Engineer: The target is a PqqD family protein from Sphingomonas. The site combines strands and helices, with greasy side chains lying among polar groups. How does a nanobody cover that surface while satisfying the hydrogen bonds it takes away from water?

The target sequence is: MSADNPTFVRARDLLEAELGDELVALDARDGLCFGFNDVATAIWRQLATPTALSDLVDHLVADYDVTPTQCREDVSAALEIMAEHRLIRTI

The starting nanobody is: DVQLVESGGGLVQPGGSLRLSCAYSGSTSSIARMDWYRQAPGKERELVAGILILYIGGADSTNYADSVKGRFTISRDSAKNTVYLQMNSLKPEDTAVYYCNARKWVGTELEDYWGQGTQVTVSS

Structure prediction before any mutation:
Amino acid sequence: MSADNPTFVRARDLLEAELGDELVALDARDGLCFGFNDVATAIWRQLATPTALSDLVDHLVADYDVTPTQCREDVSAALEIMAEHRLIRTI
Amino acid sequence: DVQLVESGGGLVQPGGSLRLSCAYSGSTSSIARMDWYRQAPGKERELVAGILILYIGGADSTNYADSVKGRFTISRDSAKNTVYLQMNSLKPEDTAVYYCNARKWVGTELEDYWGQGTQVTVSS
């Protein structure tokens, strides 16, 4: 039950360049390049510090015009992709 | 290095359609964004459409100049290393040389790579 609110943090150091509301990034160590849309960019910025899932959702609901249910789904989907690429880790 | 080759330009009547292709090759793994620009005689080169190459956040993110929204569509076929610009409802003011651009990480900086361009002429 309490494990339903994991805390995430960045697991890579990336070189970043902003393109409007979007972000492109590079891991200089292995040459991997990443593109983040506006939602993924907002999540990535929050994860500069350890942030719980509930706080991520609350932050994005406040900043974007979406329902809480849709926001949770979008955040969760973005986090799964980020974890798959080892951009984030759970603590 | 990245090499970009545009094709698909030509002469077309107002209201007609063309599809431009930009084949990209070489060191392409760190391309972050591809854009179409155009330059009409006596004018500055202007952004027409762009596509952000996403690893995170779903499908590729696209954007358009106001003057082409609803008429032009940018798309990418990653298997063929090609970006397309579908141009519908063409107007004489769309007449220009169209250039493909790639923004690619080289070391720690983004660098631009340009094709040689393809001429689009919309005339009765």

Analyst: Every structure and every shift in binding here is computed, not measured. Numbering runs sequentially along each chain, without an antibody scheme. Each design is compared with the best so far, the reference, which is initially the starting nanobody.

Engineer: With binder Ser29 to Val in CDR1, plus Leu52 to Tyr and Ile56 to Tyr in CDR2, is it a stronger or weaker binder?

Analyst: Weaker, by prediction. Neither this design nor the start can be placed reliably on the target, so contacts offer no explanation. The start remains the reference.

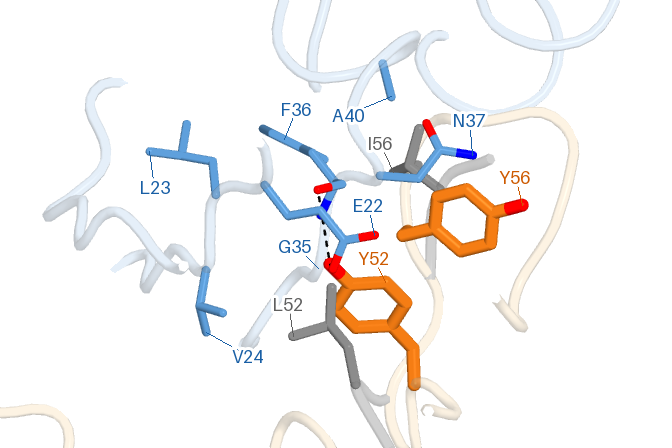
Binder Leu52 to Tyr and Ile56 to Tyr near target Glu22, Gly35 and Phe36, with old side chains gray, new ones orange and target residues blue. Only one of the repeated predictions is pictured each time, with dashes for its possible hydrogen bonds; a bond that most other predictions lack is treated as absent in the text.

Engineer: Should I expect Gly57 to Met, in CDR2, to boost binding?

Analyst: Yes, a boost is predicted, and the nanobody now has a credible pose. Met57 makes a backbone-to-backbone hydrogen bond with target Gly35 and rests against Gly35, Phe36, Ile81, Met82, His85 and Leu87. A flexible, nonpolar side chain plausibly grips this largely hydrophobic patch as glycine cannot. This becomes the reference.

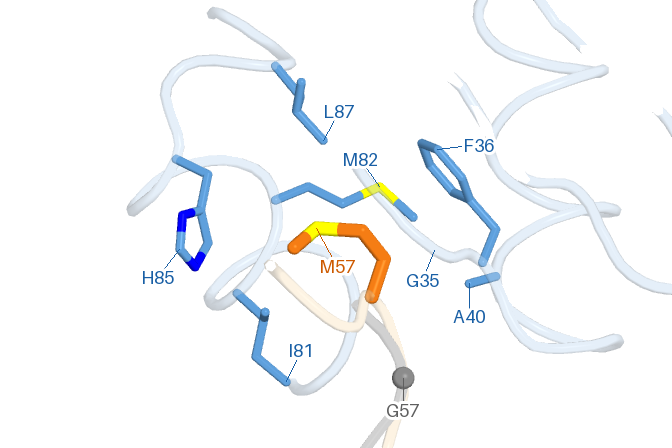
Binder Gly57 to Met with target Gly35, Phe36, Ile81, Met82, His85 and Leu87.

Engineer: Which way does affinity shift with Met57 to Gly, plus Lys104 to Val and Trp105 to Phe in CDR3?

Analyst: Downward; predicted affinity drops. In the reference, Lys104 has no lasting target contact, while Trp105 covers target Ala17, Val24, Ala25, Leu26 and Cys33. Shrinking that ring and removing the methionine could weaken both hydrophobic anchors, but the new placement is uncertain and the changes cannot be separated.

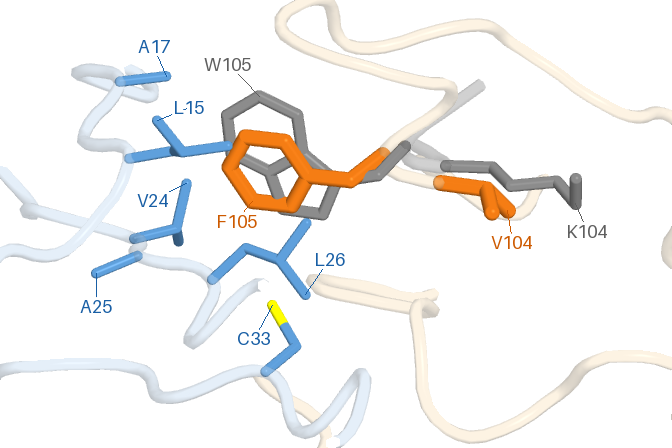
Binder Trp105 to Phe and Lys104 to Val with target Ala17, Val24, Leu26 and Cys33.

Engineer: True or false: Thr108 to Ser, in CDR3, would cost some binding.

Analyst: True, a loss is predicted. Thr108 leans on target Leu15, and the serine design has no dependable pose. Serine keeps the hydroxyl but lacks the methyl, which may be what suits the leucine.

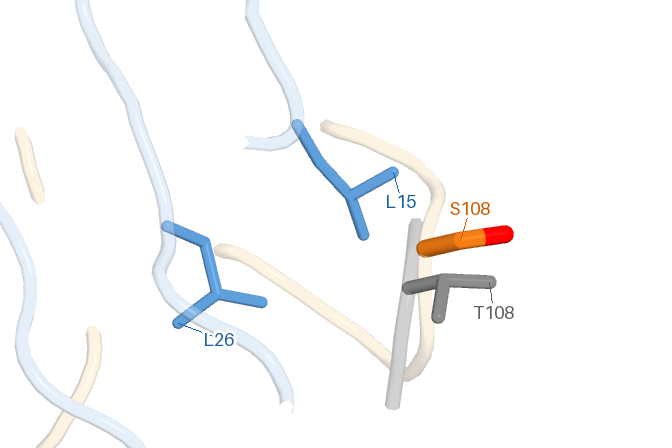
Binder Thr108 to Ser with target Leu15 and Leu26.

Engineer: Evaluate Leu110 to Ile, also in CDR3.

Analyst: It is expected to underperform the reference by a wide margin. Leu110 sits against target Val24; with isoleucine, the docking becomes uncertain. The side chains are equal in size, so branching nearer the backbone probably spoils the fit.

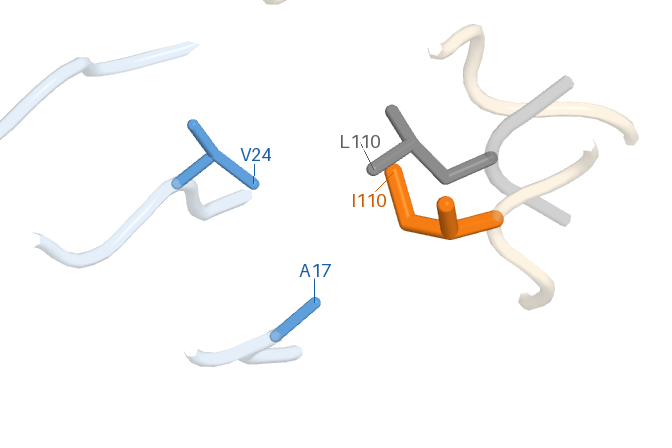
Binder Leu110 to Ile with target Ala17 and Val24.

Engineer: Before I put Ser30 to Val on the order sheet, does it hurt binding?

Analyst: Yes, predicted binding suffers. Ser30, in CDR1, only grazes target Cys33, and the valine design cannot be placed with confidence. Losing the hydroxyl might affect the loop, but so faint a contact explains little.

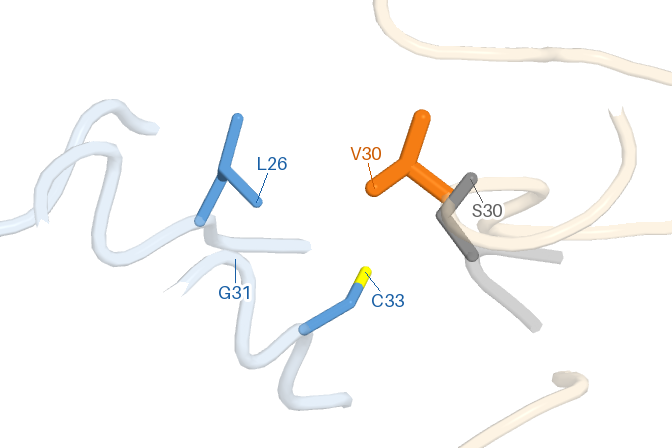
Binder Ser30 to Val with target Leu26, Gly31 and Cys33.

Engineer: Does Tyr55 to Gln, in CDR2, make a stronger or weaker binder?

Analyst: A weaker one, as modelled. Tyr55 lies against target Phe34 and His85, and its backbone hydrogen-bonds to that of Gly35. Glutamine could offer the same backbone groups, yet gives no reliable pose, suggesting that the ring contributes in this reference.

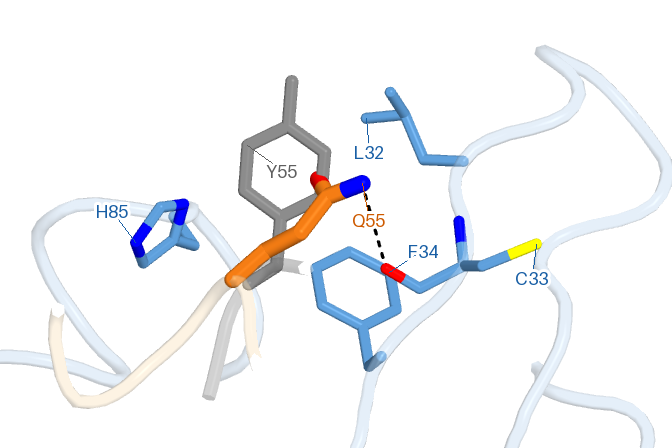
Binder Tyr55 to Gln with target Leu32, Cys33, Phe34 and His85.

Engineer: Should I expect a boost from Trp105 to Leu?

Analyst: No, expect a steep decline. The tryptophan spans the target's strand surface from Ala17 across Val24 to Cys33, and the leucine design finds no convincing position. Leucine is hydrophobic but probably too small to cover that area.

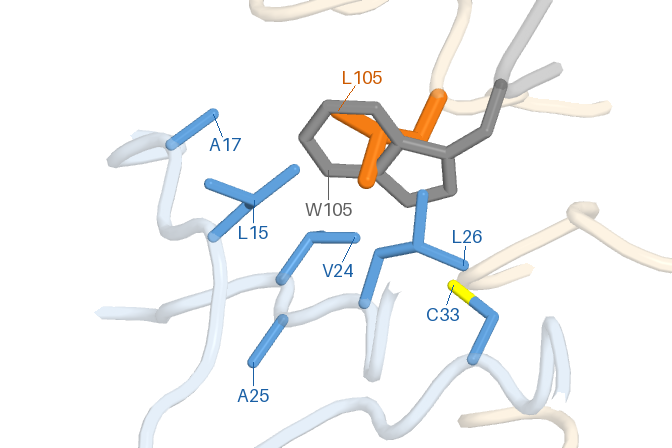
Binder Trp105 to Leu with target Ala17, Val24, Ala25, Leu26 and Cys33.

Engineer: Predict the direction for Trp105 to Ile.

Analyst: Downward; computed affinity falls sharply. Again no trustworthy pose replaces the tryptophan's contacts. Taken with leucine, this suggests that the patch needs a broad, flat ring as well as hydrophobicity. Trp105 stays.

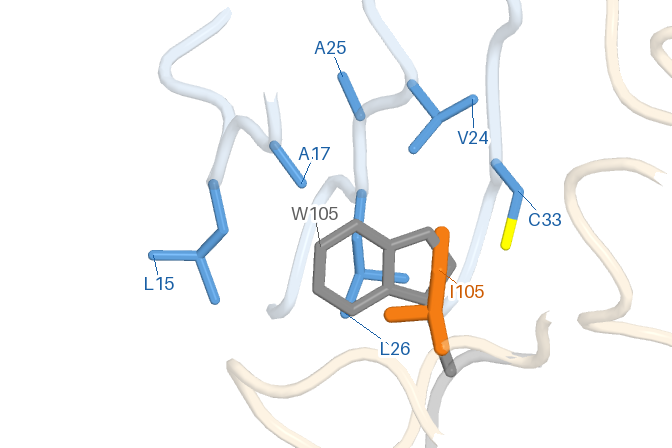
Binder Trp105 to Ile, laid onto the earlier design's pose, with target Ala17, Val24, Leu26 and Cys33.

Engineer: True or false: Arg33 to Lys, in CDR1, would cost binding.

Analyst: False; a large gain is predicted. Both side chains touch target Leu19 and form a salt bridge with Glu22, while binder framework residue Asn63 loses its hydrogen bond to Glu22. Lysine's compact charged tip may fit more easily, but the contacts do not account for so large a gain. The reference now carries Lys33 and Met57.

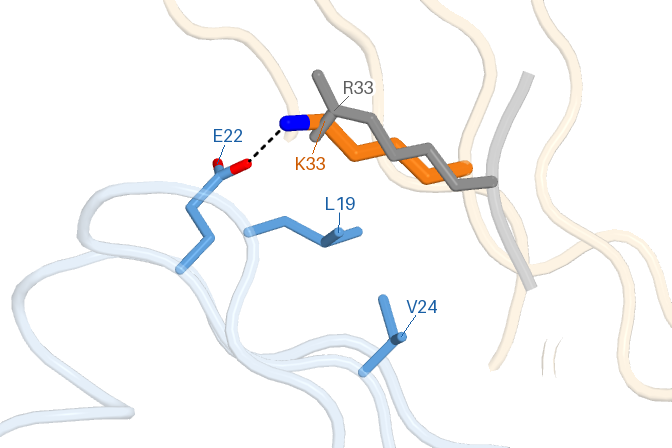
Binder Arg33 to Lys with target Leu19, Glu22 and Val24.

Engineer: How does Gly58 to Ser, in CDR2, compare with that reference?

Analyst: It is predicted to fall far short. Gly58 just brushes target Asn37 and Ala40, whereas serine hydrogen-bonds to Asn37. The loop may need glycine's small size or backbone freedom more than it needs that bond.

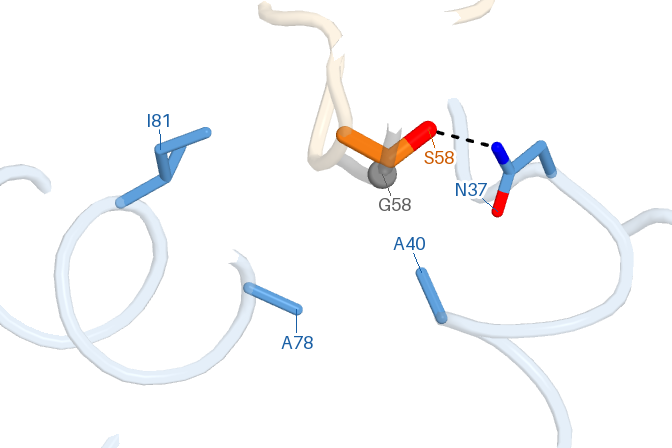
Binder Gly58 to Ser with target Asn37, Ala40, Ala78 and Ile81.

Engineer: Before I order Leu52 to Pro, does it hurt?

Analyst: Yes, modelled binding suffers badly. Leu52 contacts target Glu22, Gly35, Phe36 and Asn37, and proline leaves the complex poorly defined. It shortens the side chain's reach, restricts the backbone and removes an amide hydrogen, any of which could unsettle CDR2.

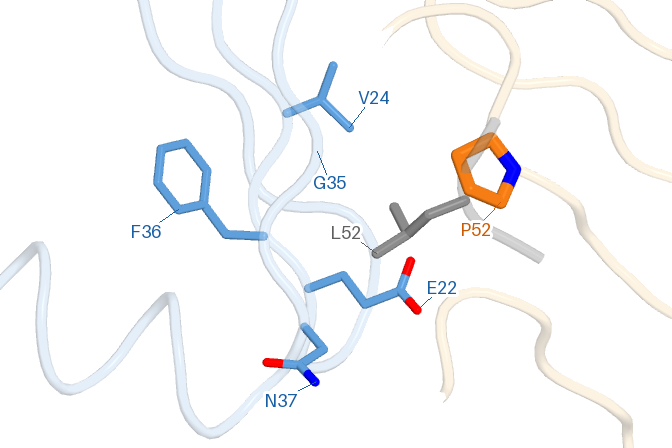
Binder Leu52 to Pro with target Glu22, Gly35, Phe36 and Asn37.

Engineer: Is the Ile56 to Phe design stronger or weaker?

Analyst: Much weaker, by prediction. Ile56 only skims target Gly35 and Ile81, while phenylalanine meets Phe34 and His85 and makes a backbone hydrogen bond to His85. However, binder Leu52 loses its packing on target Asn37, binder Asp60 its backbone hydrogen bond to Asn37, and binder Trp105 its contact with Cys33. The new ring may compete for the surface that binder Tyr55 already uses.

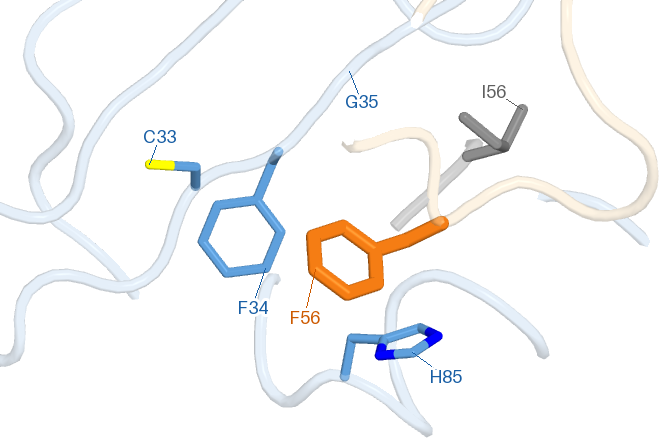
Binder Ile56 to Phe with target Cys33, Phe34, Gly35 and His85.

Engineer: Should I expect Ala32 to Ile, in CDR1, to boost binding?

Analyst: No, expect a large decline. Ala32 sits against target Val24, and the isoleucine design has no clear placement. There is probably room for a methyl group and little more.

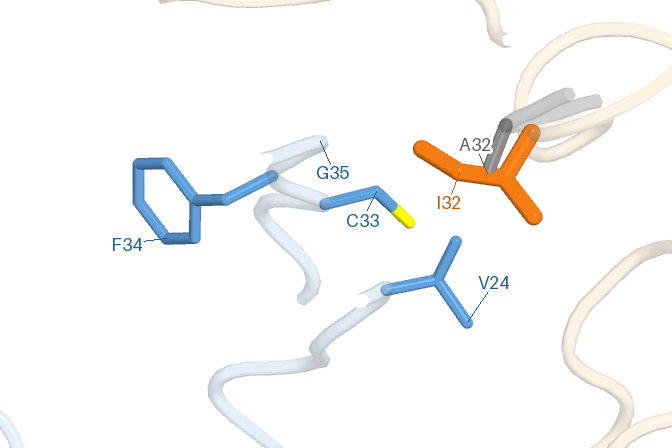
Binder Ala32 to Ile with target Val24, Cys33, Phe34 and Gly35.

Engineer: Predict the shift for Ser30 to Thr, Leu54 to Tyr and Tyr55 to Pro together.

Analyst: Upward; affinity is expected to rise. Thr30 settles on target Cys33, where serine has no steady contact in this reference. Tyr54 keeps leucine's packing on Cys33 and its backbone bond with target Gly35. Pro55 merely grazes Gly35, giving up tyrosine's backbone bond there and its contacts with target Leu32, Cys33, Phe34 and His85.

CDR2 appears to shift along the target. Binder Ile56 now bonds to the Gly35 backbone and covers Phe34, Phe36, His85 and Leu87, while binder Met57 lies on Asn37, Ala40, Ala78 and Ile81. That could explain why Tyr55 is dispensable here despite the glutamine result.

Elsewhere, binder Trp105 trades target Cys33 for Glu16, binder Leu110 gains Leu19, and binder Leu52 and Asp60 let go of Asn37. No single change can take the credit, and all three enter the reference.

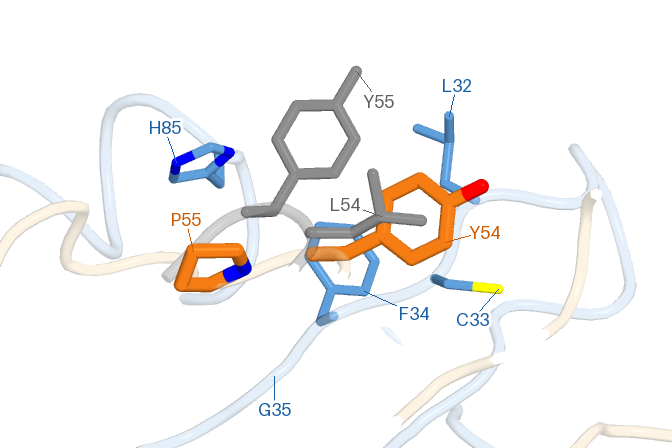
Binder Leu54 to Tyr and Tyr55 to Pro with target Cys33, Phe34, Gly35 and His85.

Engineer: True or false: Tyr54 to Leu, Met57 to Gly and Trp105 to Phe would cost binding.

Analyst: True, and the predicted loss is large. Leu54 keeps the contacts with target Cys33 and Gly35 and adds Phe34. Gly57 exchanges methionine's packing for a backbone hydrogen bond to target Asn37. Phe105 loses target Leu15 and Glu16 but picks up Cys33. Binder Ile56 gains a backbone bond with Asn37 and contact with Met82. These additions apparently cannot repay the smaller anchors, though the blame cannot be divided.

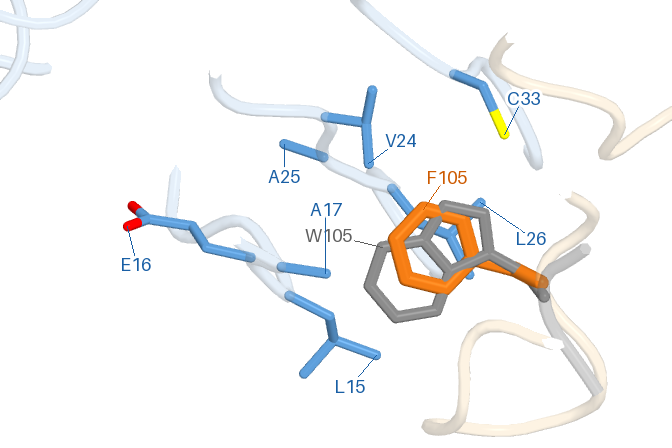
Binder Trp105 to Phe with target Leu15, Glu16, Ala17, Val24, Leu26 and Cys33.

Engineer: Evaluate Ser29 to Tyr, Pro55 to Leu and Thr108 to Val.

Analyst: The design is predicted to underperform the reference severely. Tyr29 loses serine's faint touch on target Cys33. Leu55 reaches target Phe34, Val108 still meets Leu15, and binder Leu52 gains Phe36. Those contacts do not explain the drop. Proline's rigidity or threonine's hydroxyl might matter, but neither is isolated.

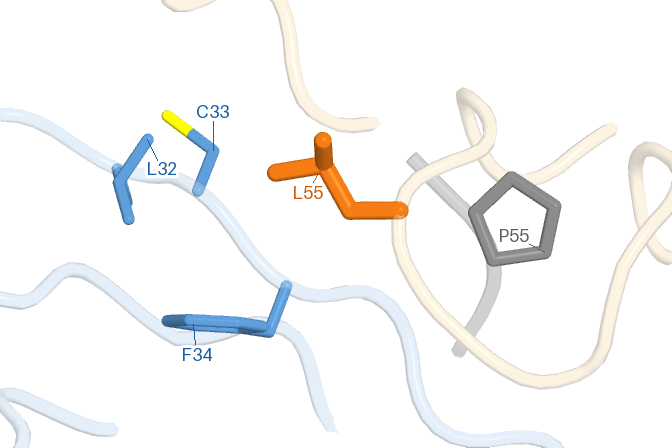
Binder Pro55 to Leu, with the old binder laid onto the new pose, beside target Leu32, Cys33 and Phe34.

Engineer: Before Ser29 to His goes on the order sheet, does it hurt binding?

Analyst: No, it is predicted to be essentially neutral. Either residue makes only glancing contact with target Cys33, so little seems to depend on it. The reference keeps Ser29.

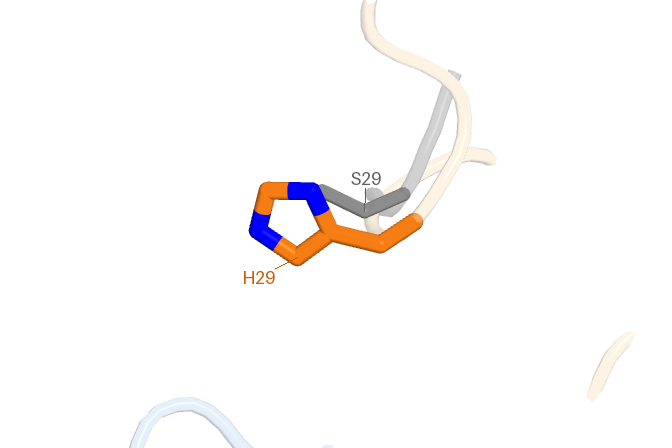
Binder Ser29 to His, with no target residue close enough to be drawn.

Engineer: Which design is best overall?

Analyst: The one combining Ser30 to Thr, Arg33 to Lys, Leu54 to Tyr, Tyr55 to Pro and Gly57 to Met. It is predicted to bind far better than the start, with a confidently modelled interface.

Its sequence is: DVQLVESGGGLVQPGGSLRLSCAYSGSTSTIAKMDWYRQAPGKERELVAGILIYPIMGADSTNYADSVKGRFTISRDSAKNTVYLQMNSLKPEDTAVYYCNARKWVGTELEDYWGQGTQVTVSS

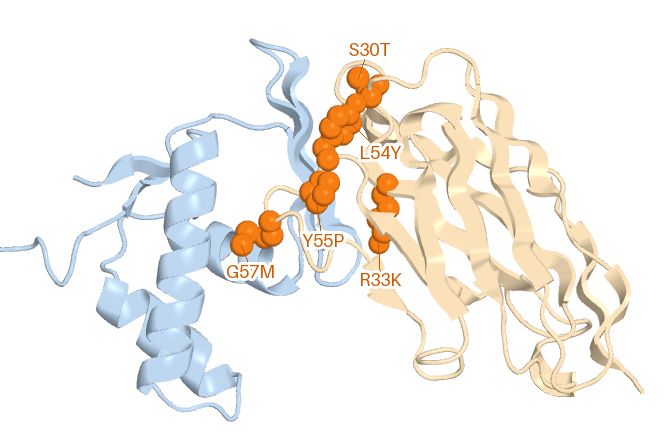
The whole final complex, with the target pale blue, the binder pale orange and side chains that differ from the start as orange spheres.

Engineer: So what does this target want from a binder?

Analyst: The predictions favor hydrophobic cover around backbone pairing with target Gly35. Binder Tyr54 and Ile56 supply that pairing, and the nonpolar side chains of Ile56 and Met57 reach the target's helices. Thr30, Tyr54 and Pro55 are supported as a set.

On the target's strands, they favor a broad ring at binder position 105, leucine at 110 against Ala17, Leu19 and Val24, and threonine at 108 against Leu15. Target Glu22 takes a salt bridge from binder Lys33, preferred over arginine, and in this design a hydrogen bond from Asn63 again.

They disfavor enlarging binder Ala32 or Gly58, putting proline at 52, and shrinking Met57 or Trp105, as well as phenylalanine at 56, at least beside Tyr55. Fit appears to matter more than added contacts, and even a leucine-to-isoleucine swap at 110 carries a large predicted cost.